# Recognition of a CsbD-like protein by an antibody Fv

The target is a CsbD-like protein from the Bacteroidota/Chlorobiota group, and the sequence used may be one domain of it. Its site combines helical surface with a loop near the N-terminus and the last residues of the chain.

Target sequence: MNTNHNKAHEAFKITGDWKEQSKQLKEKFSQLKDSDLVLEKGKENELLGRLENKLSKSREEVIKILNNTQLS

Starting Fv: VH: QVQLVQSGAEVKKPGASVKVSCKAFGYTFTDHKIHWVRQAPGQGLEWVGWIRPSSGITRYAQKFQGRVTMTRDTSISTAYMELSRLRSDDTAVYYCARRNFGYGGGGFVYWGQGTMVTVSS VL: DIQMTQSPSSVSASVGDRVTIACQASQSIIDFLNWYQQRPGKAPQLLIYKATSLESGVPSRFSGSGSGTDFTLTINSLQPEDFATYYCQQLSLLPTTFGGGTKLEIK

Predicted structure:
Amino acid sequence: MNTNHNKAHEAFKITGDWKEQSKQLKEKFSQLKDSDLVLEKGKENELLGRLENKLSKSREEVIKILNNTQLS
Amino acid sequence: QVQLVQSGAEVKKPGASVKVSCKAFGYTFTDHKIHWVRQAPGQGLEWVGWIRPSSGITRYAQKFQGRVTMTRDTSISTAYMELSRLRSDDTAVYYCARRNFGYGGGGFVYWGQGTMVTVSS
Amino acid sequence: DIQMTQSPSSVSASVGDRVTIACQASQSIIDFLNWYQQRPGKAPQLLIYKATSLESGVPSRFSGSGSGTDFTLTINSLQPEDFATYYCQQLSLLPTTFGGGTKLEIK
């Protein structure tokens, strides 16, 4: 249980950049809508789940995409 | 044309601190993160962290957490990296760098000239 | 952290040769891989981003390939200005990490 939450928290750290980061994700992935990109504190797993479904990618791949956008 | 200009070389004793500056030209300083990357003599490149100049928000590699502080002064378009409790293996050239365009997937296109920091007793 | 293993660590080649440099990631990085060229005493310069995309102004003799864990930089018809050190970089997991470098020397 805590392992998946810890991986999500470790790989996707809240930095105050999410608004800009989510804008970049929408530009890169046209299938993403604002509702797919809602991030609430403590609900990172739900966000990751939505992204997995919309992007047809594993949890691990989604985390890597999110990490890549933090470097922009 | 985009240019990043860094402060001059530093020689420090172990246990001291160093503060390197990076002044940005040719673009709106607050629109792009500034990354810091170091390179020990004869070795590869190591990412230290980034700062977002508009907010001052930072992200550091875990290896440097607790020893590095990145700041900026937006009135002079300058970013700073301070590394404390220096040890000999901190001897390196320290670069500031910026990605192009802010789209994910791009690389570090603009680099400062580098600042040599030598830590020796 | 993701380790990036570059091979070979050095290579000697002649002008006109085709050179291949390999980069292997310790886990999948999808295609979030960049290649840089670094001349002595200079900052790195971006050559390739996202594994295969050529940065603006970079000669077409440079190409990148691969995905997942295994990546290759190829230089076709080596030129005198290509003698430098080359680094790969993964941008899939923080901290972003670089390979150990490949020094390309004139034979």
């Amino acid at each position: 249980m805590n392992t998946n939450h810890n991986k999500a928290h470790e790989a996707f750290k809240i930095t105050g950049d999410w608004k800009e980061q989510s804008k970049q994700l929408k530009e890169k992935f046209s299938q993403l809508k604002d509702s797919d990109l809602v991030l609430e504190k403590g609900k990172e797993n739900e966000l990751l789940g939505r992204l997995e479904n919309k992007l047809s990618k594993s949890r691990e791949e989604v985390i890597k995409i999110l990490n890549n956008t933090q470097l922009s | 044309q985009v240019q990043l200009v860094q402060s001059g070389a530093e020689v420090k004793k172990p246990g001291a601190s160093v503060k390197v500056s990076c002044k940005a030209f040719g673009y709106t300083f607050t629109d792009h993160k500034i990354h810091w990357v170091r390179q020990a003599p004869g070795q590869g490149l190591e990412w230290v962290g980034w700062i977002r100049p508009s907010s001052g928000i930072t992200r550091y590699a875990q290896k440097f957490q607790g020893r590095v502080t990145m700041t900026r002064d937006t009135s002079i378009s300058t970013a700073y990296m301070e590394l404390s409790r220096l040890r000999s293996d901190d001897t390196a050239v320290y670069y500031c760098a910026r990605r192009n365009f802010g789209y994910g997937g791009g690389g570090f296109v603009y680099w400062g000239q580098g600042t040599m920091v030598t830590v020796s007793s | 952290d993701i380790q990036m293993t570059q091979s070979p660590s050095s290579v000697s080649a002649s002008v006109g040769d085709r050179v291949t440099i390999a980069c292997q990631a310790s886990q999948s990085i999808i295609d979030f891989l960049n290649w840089y060229q670094q001349r002595p005493g200079k900052a790195p310069q971006l050559l390739i981003y996202k594994a295969t995309s050529l940065e603006s102004g970079v000669p077409s003799r440079f190409s990148g390939s691969g995905s997942g864990t295994d990546f290759t930089l190829t230089i076709n018809s080596l030129q005198p200005e290509d003698f430098a050190t080359y680094y790969c970089q993964q941008l899939s997991l923080l901290p972003t990490t670089f390979g150990g470098g490949t020094k390309l020397e004139i034979k």

All structures and changes in binding described here are predictions, with no measurement behind them. Binder residues carry H: for the heavy chain or L: for the light chain, while target residues have no prefix. Numbering runs sequentially along each chain and follows no antibody scheme.

At the start, the light chain lies along the target helix bearing E61, K64, I65 and N68. The heavy chain meets D17, Q70 and S72, and both chains surround L71. Each variant is made from the best design so far, the incumbent, and compared with it.

## The light-chain loops and CDR-H3

The first variant pairs H:G105R in CDR-H3 with L:F32S in CDR-L1, and according to the prediction it binds worse than the incumbent. H:G105 has no steady partner, whereas the L:F32 ring rests against I65 and N68. The variant cannot be placed reliably on the target. Serine may give up useful packing, or arginine may crowd a flexible loop, but the pair does not separate these effects.

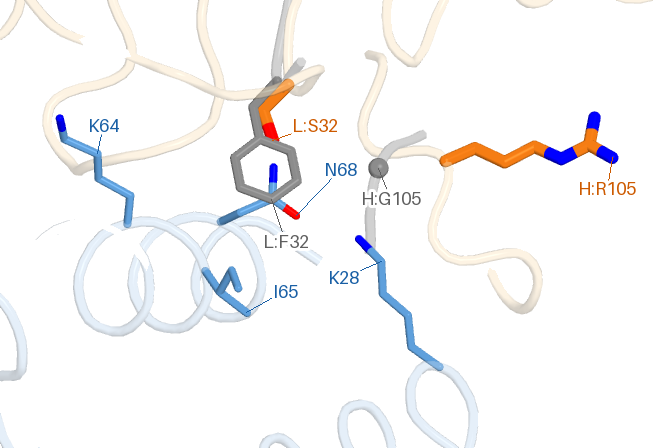
L:F32S and H:G105R are overlaid on the earlier pose near K28, K64, I65 and N68, with old side chains gray, new ones orange and target residues blue. Throughout, dashed lines are the polar contacts of just the one model drawn; the discussion ignores those that don't recur across predictions.

The L:L93Q swap in CDR-L3 leaves predicted affinity about where it was. Leucine and glutamine both only graze N67. Elsewhere, H:R52 gains a salt bridge to E20, and K64 gains packing from L:I30 and L:F32 while losing its hydrogen bond to L:Q27. The leucine's hydrophobic surface seems to contribute little, and the swap is not kept.

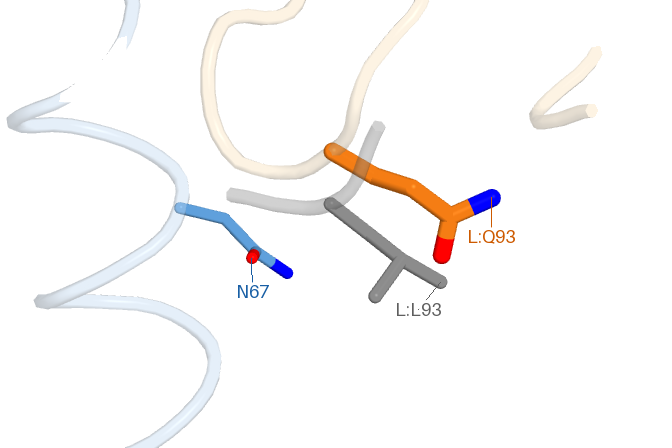
L:L93Q is shown beside target N67.

For L:L91R, also in CDR-L3, the computed result is a loss of binding relative to the incumbent. The leucine lies against L71 while its backbone hydrogen-bonds to N68. The arginine's contacts are uncertain, but a long, charged side chain is probably a poor neighbor for the nonpolar L71.

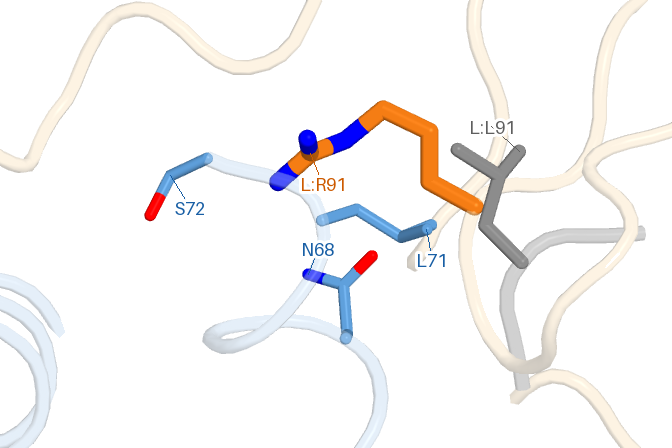
L:L91R is shown with target N68, L71 and S72.

The predicted outcome of H:V109D in CDR-H3 is a loss of binding. The valine makes no lasting contact with the target and the variant has no dependable pose, so contacts do not explain the result. An indirect effect of the new charge on loop shape is one possibility.

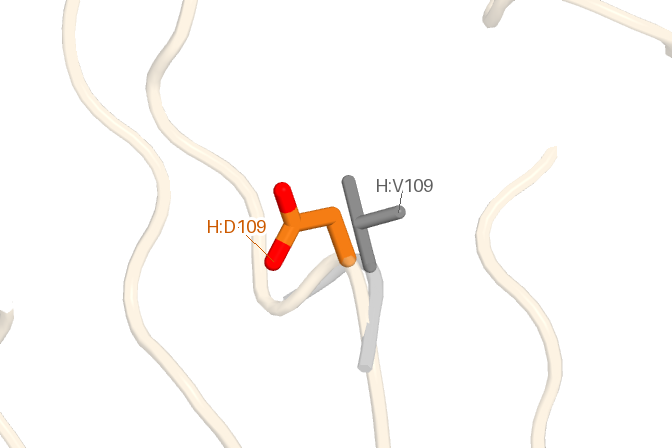
H:V109D is overlaid on the earlier pose, with no target residue near enough to draw.

When L:S92L is introduced into CDR-L3, the modelled complex is weaker. The small serine fits against K64, and the arrangement with leucine is unresolved. There may be too little room beside the helix for a larger side chain. The starting design remains the incumbent.

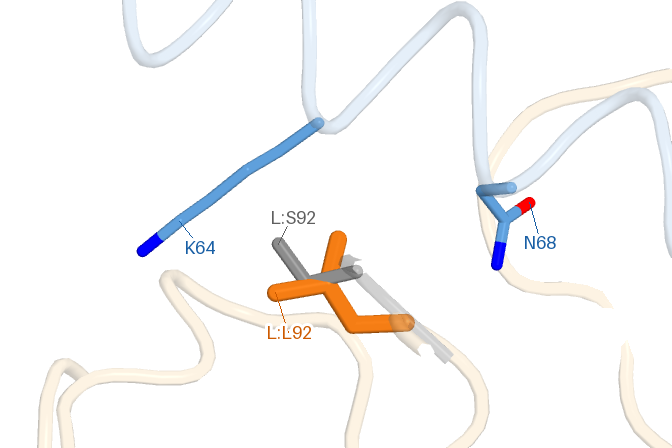
L:S92L is shown with target K64 and N68.

## The helix from K64 to L71

According to the prediction, the H:W50H variant in CDR-H2 binds about as well as the incumbent. Tryptophan hydrogen-bonds to the backbone of Q70, and histidine does the same. Both offer a ring NH group, which suggests that the smaller ring can do much the same job here. The incumbent keeps its tryptophan.

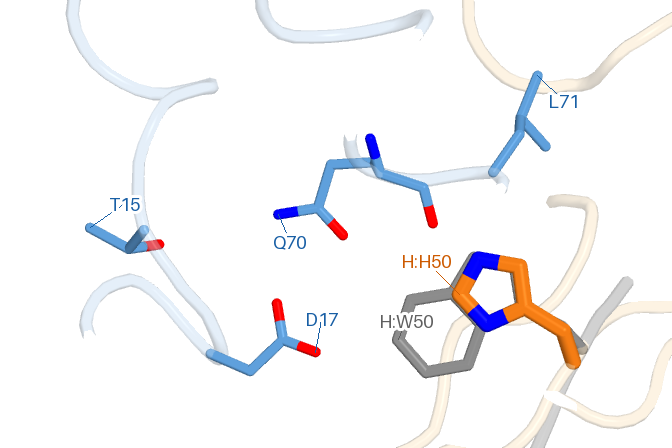
H:W50H is shown among target T15, D17, Q70 and L71.

The L:L91I swap in CDR-L3 compromises predicted affinity. Whether isoleucine preserves the packing against L71 or the backbone bond to N68 is unclear, because the variant has no trustworthy pose. Isoleucine is about as hydrophobic as leucine but branches closer to the backbone. Taken with the arginine result, this implies that the position depends on shape as well as nonpolar character.

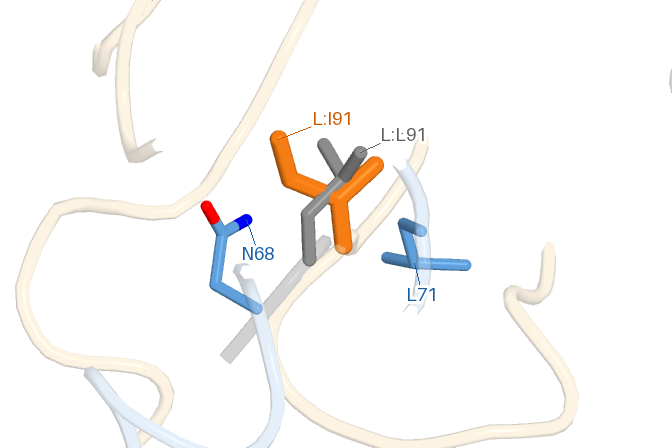
L:L91I is shown with target N68 and L71.

For L:L93D in CDR-L3, the computed result is a gain in binding over the incumbent. Where leucine only brushes N67, aspartate forms a salt bridge with K64, and L:I30 and L:F32 also settle against that lysine. The glutamine variant gains the same packing without benefit, so the negative charge is the likelier source of the improvement. L:L93D is carried forward.

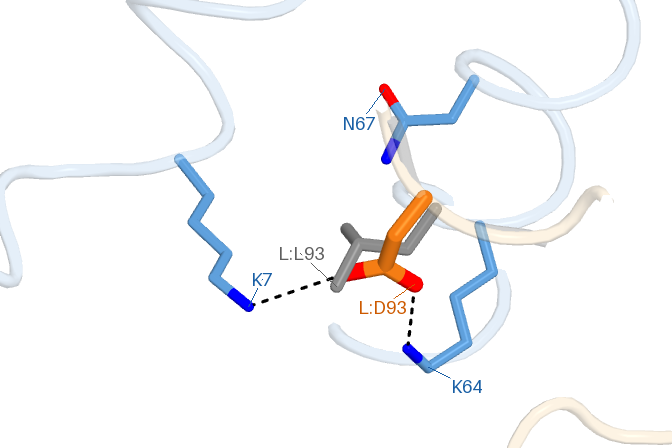
L:L93D is shown with target K7, K64 and N67.

The predicted outcome of H:R99A in CDR-H3 together with L:F32Y in CDR-L1 is a gain in binding. The arginine hydrogen-bonds to the backbone and side chain of N68 and touches L71, while the alanine touches S72 instead. Tyrosine keeps the phenylalanine's packing against K64 and N68, though in this model it lacks the I65 contact. New hydrogen bonds join H:K33 to the T69 backbone, H:R52 to Q24, and the H:G105 backbone to S72.

Removing a bulky, charged residue may let the end of the target seat more comfortably, and tyrosine may suit the partly polar helix surface. Neither swap is tested alone, so neither can take the credit. Both join the incumbent.

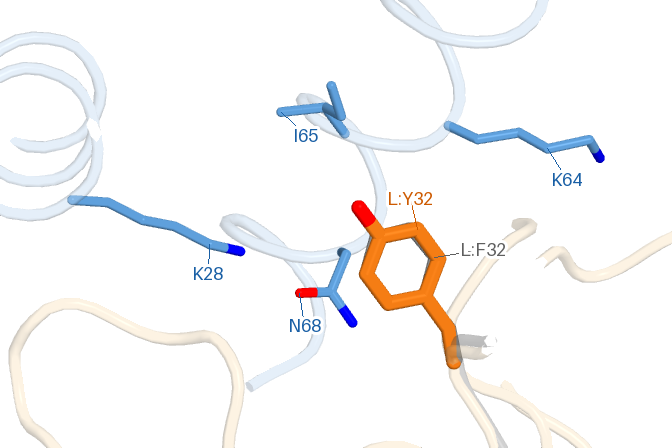
L:F32Y is shown with target K28, K64, I65 and N68.

## The pocket around the target's C-terminus

When H:W50L in CDR-H2 and L:S92N in CDR-L3 are introduced together, the modelled complex is much weaker. In the incumbent, H:W50 bonds to the Q70 backbone, while L:S92 lies against K64 and bonds to N67 through its own backbone. Neither replacement can be located with confidence. Leucine lacks the ring shared by tryptophan and histidine, and asparagine again enlarges L:S92, so either swap or both could be responsible.

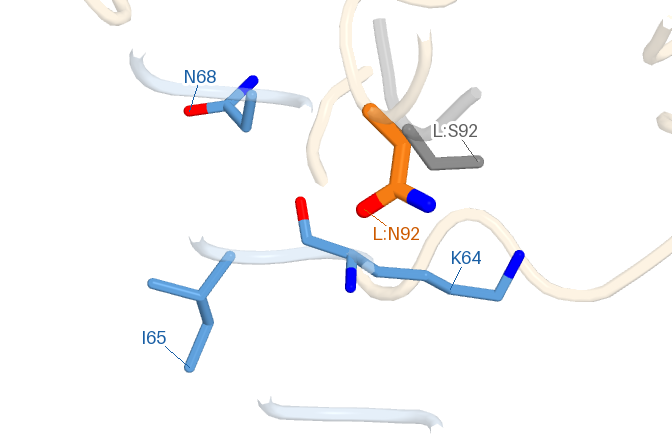
L:S92N is overlaid on the earlier pose near target K64, I65 and N68.

According to the prediction, the H:G107L variant in CDR-H3 binds better than the incumbent. Glycine has no steady contact, but leucine reaches L71, plausibly filling out the hydrophobic pocket around it. H:K33 recovers the salt bridge to D17 seen in the starting design, and H:Y103 comes to rest against K28.

The gain comes even though L:K50 approaches the like-charged K28 and hydrogen bonds are lost from H:K33 to T69, H:W50 to Q70 and H:R52 to Q24. Better burial of L71 and the restored ion pair may outweigh those costs. H:G107L is carried forward.

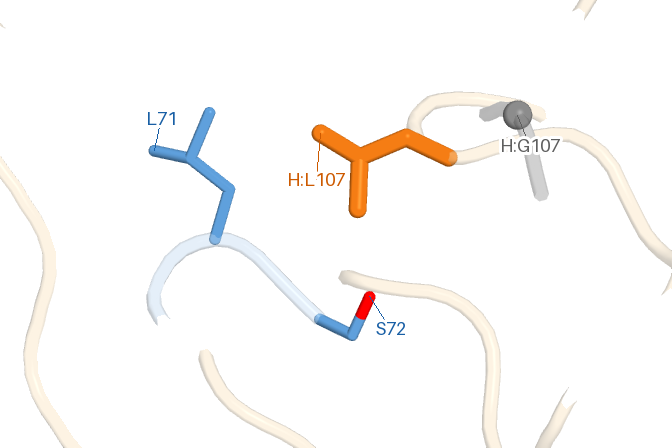
H:G107L is shown with target L71 and S72.

Combining H:K33Y in CDR-H1 with L:L94Y in CDR-L3 severely compromises predicted affinity. H:K33 pairs with D17, bonds to the Q70 backbone and touches S72, while L:L94 lies against N67 and L71. No reliable structure emerges for the tyrosines. One removes a complementary charge and the other may overfill the pocket, but their shares of the loss are unknown.

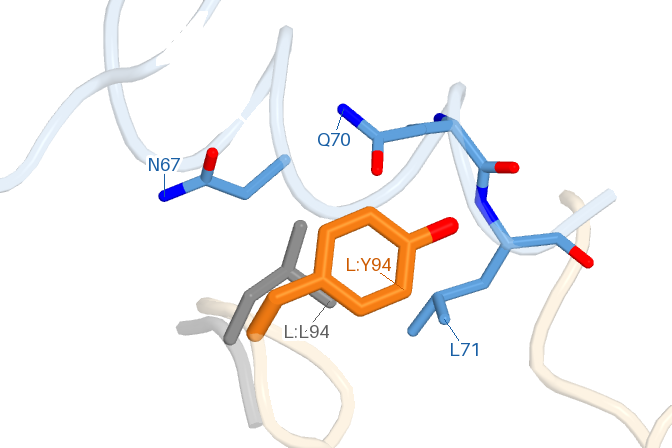
L:L94Y is overlaid on the earlier pose near target N67, Q70 and L71.

For L:T96S in CDR-L3, computed binding is on a par with the incumbent. Serine touches L71 as threonine does, so the extra methyl group appears dispensable. Elsewhere, H:R52 bonds to Q24 and H:F101 meets Q24 and E27, while H:Y103 and L:K50 draw away from K28. These shifts bring no clear advantage, and threonine stays.

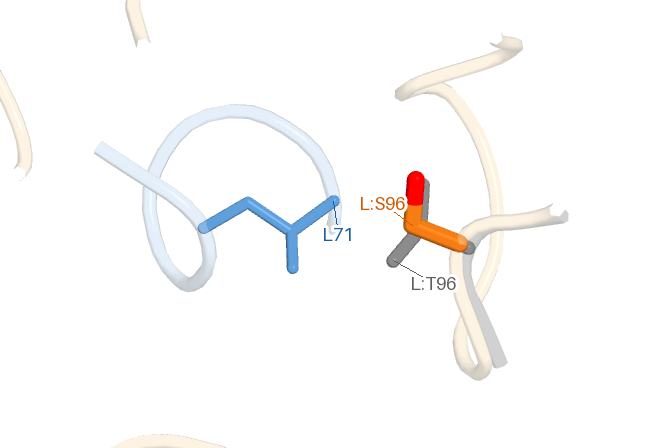
L:T96S is shown beside target L71.

## The helical faces and the acidic patch

The predicted outcome of L:Y32W in CDR-L1 is a large loss of binding. In the current incumbent, the tyrosine lies across K64, I65 and N68, whereas the tryptophan's placement is unsettled. Since the serine-containing variant also fares worse, a single six-membered ring may be the size that fits, although only tryptophan is tested on its own.

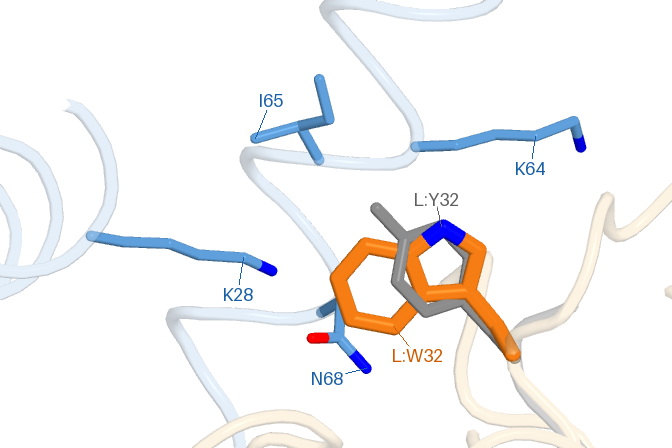
L:Y32W is overlaid on the earlier pose near target K28, K64, I65 and N68.

When H:Y103L is introduced into CDR-H3, the modelled complex is about as tight as before. Tyrosine leans on K28, and leucine finds no steady partner. Meanwhile H:L107 gains contact with S72, and L:K50 is no longer close to K28. The ring's contact may be minor, or these changes may offset its loss. The incumbent is unchanged.

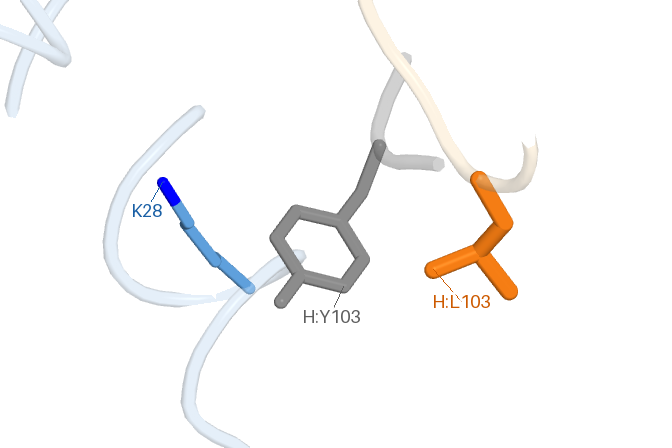
H:Y103L is shown beside target K28.

According to the prediction, the variant with L:L91Q and L:L94G, both in CDR-L3, binds far worse than the incumbent. Both leucines touch L71, with L:L91 also bonding to N68 through its backbone and L:L94 touching N67. The new contacts cannot be assigned. A polar amide at one position and no side chain at the other probably strip hydrophobic cover from L71, though the effects cannot be separated.

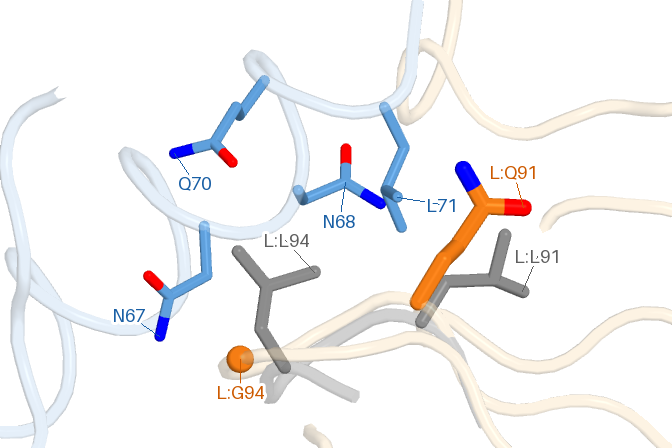
L:L91Q and L:L94G are overlaid on the earlier pose near target N67, N68, Q70 and L71.

The H:R52H swap in CDR-H2 sharply reduces predicted affinity. Arginine lies against D17 and E20 and forms a salt bridge with D17, while the histidine variant yields no convincing pose. Histidine is shorter and mostly uncharged at neutral pH, so it likely lacks both the reach and the charge for this acidic patch. Arginine is retained.

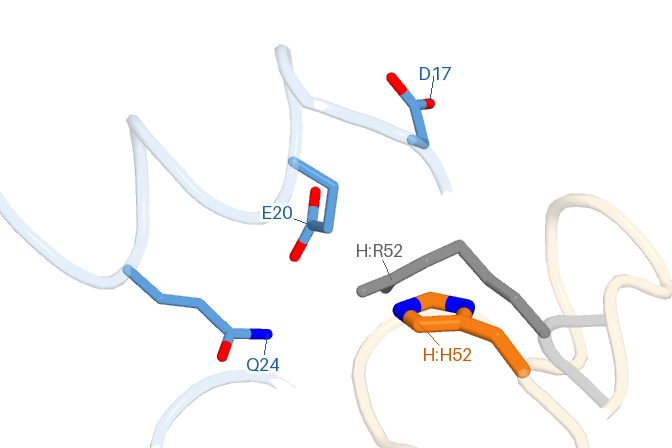
H:R52H is shown with target D17, E20 and Q24.

## The whole interface

The best design overall carries H:R99A, H:G107L, L:F32Y and L:L93D. It is predicted to bind far better than the starting Fv, and its interface is modelled with moderate confidence.

Final Fv: VH: QVQLVQSGAEVKKPGASVKVSCKAFGYTFTDHKIHWVRQAPGQGLEWVGWIRPSSGITRYAQKFQGRVTMTRDTSISTAYMELSRLRSDDTAVYYCARANFGYGGGLFVYWGQGTMVTVSS VL: DIQMTQSPSSVSASVGDRVTIACQASQSIIDYLNWYQQRPGKAPQLLIYKATSLESGVPSRFSGSGSGTDFTLTINSLQPEDFATYYCQQLSDLPTTFGGGTKLEIK

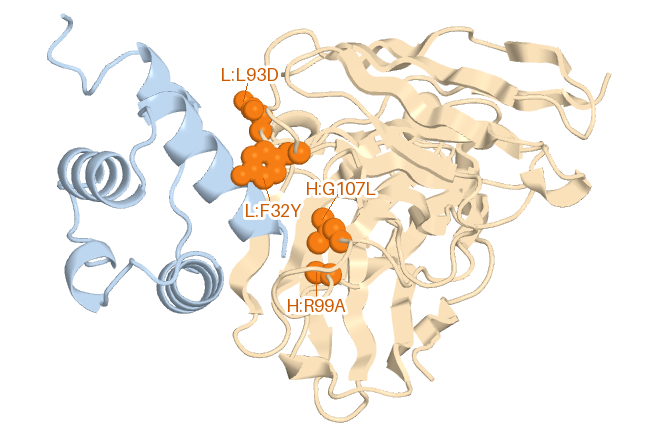
The final complex is shown with the target pale blue, the binder pale orange and the side chains that differ from the start as orange spheres.

The predictions favor a closely fitted, largely nonpolar pocket for L71. Leucines L:L91, L:L94 and H:L107 line it, along with threonine or serine at L:96, while H:H35 bonds to the L71 backbone. Alanine at H:99 suits the neighboring S72, though its benefit is seen only together with L:F32Y.

On either side of that pocket, they favor complementary charge: basic H:K33 and H:R52 facing D17, and acidic L:D93 facing K64. Along the helix, the preferred side chains are a single aromatic ring at L:32 and a small serine at L:92. Histidine appears acceptable at H:50, as does leucine at H:103.

The predictions argue against charge or altered branching at L:91, added bulk at L:92, tryptophan at L:32, histidine at H:52 and aspartate at H:109. On the less direct evidence of paired swaps, they also discourage giving up the lysine at H:33 or making L:L94 much larger or smaller.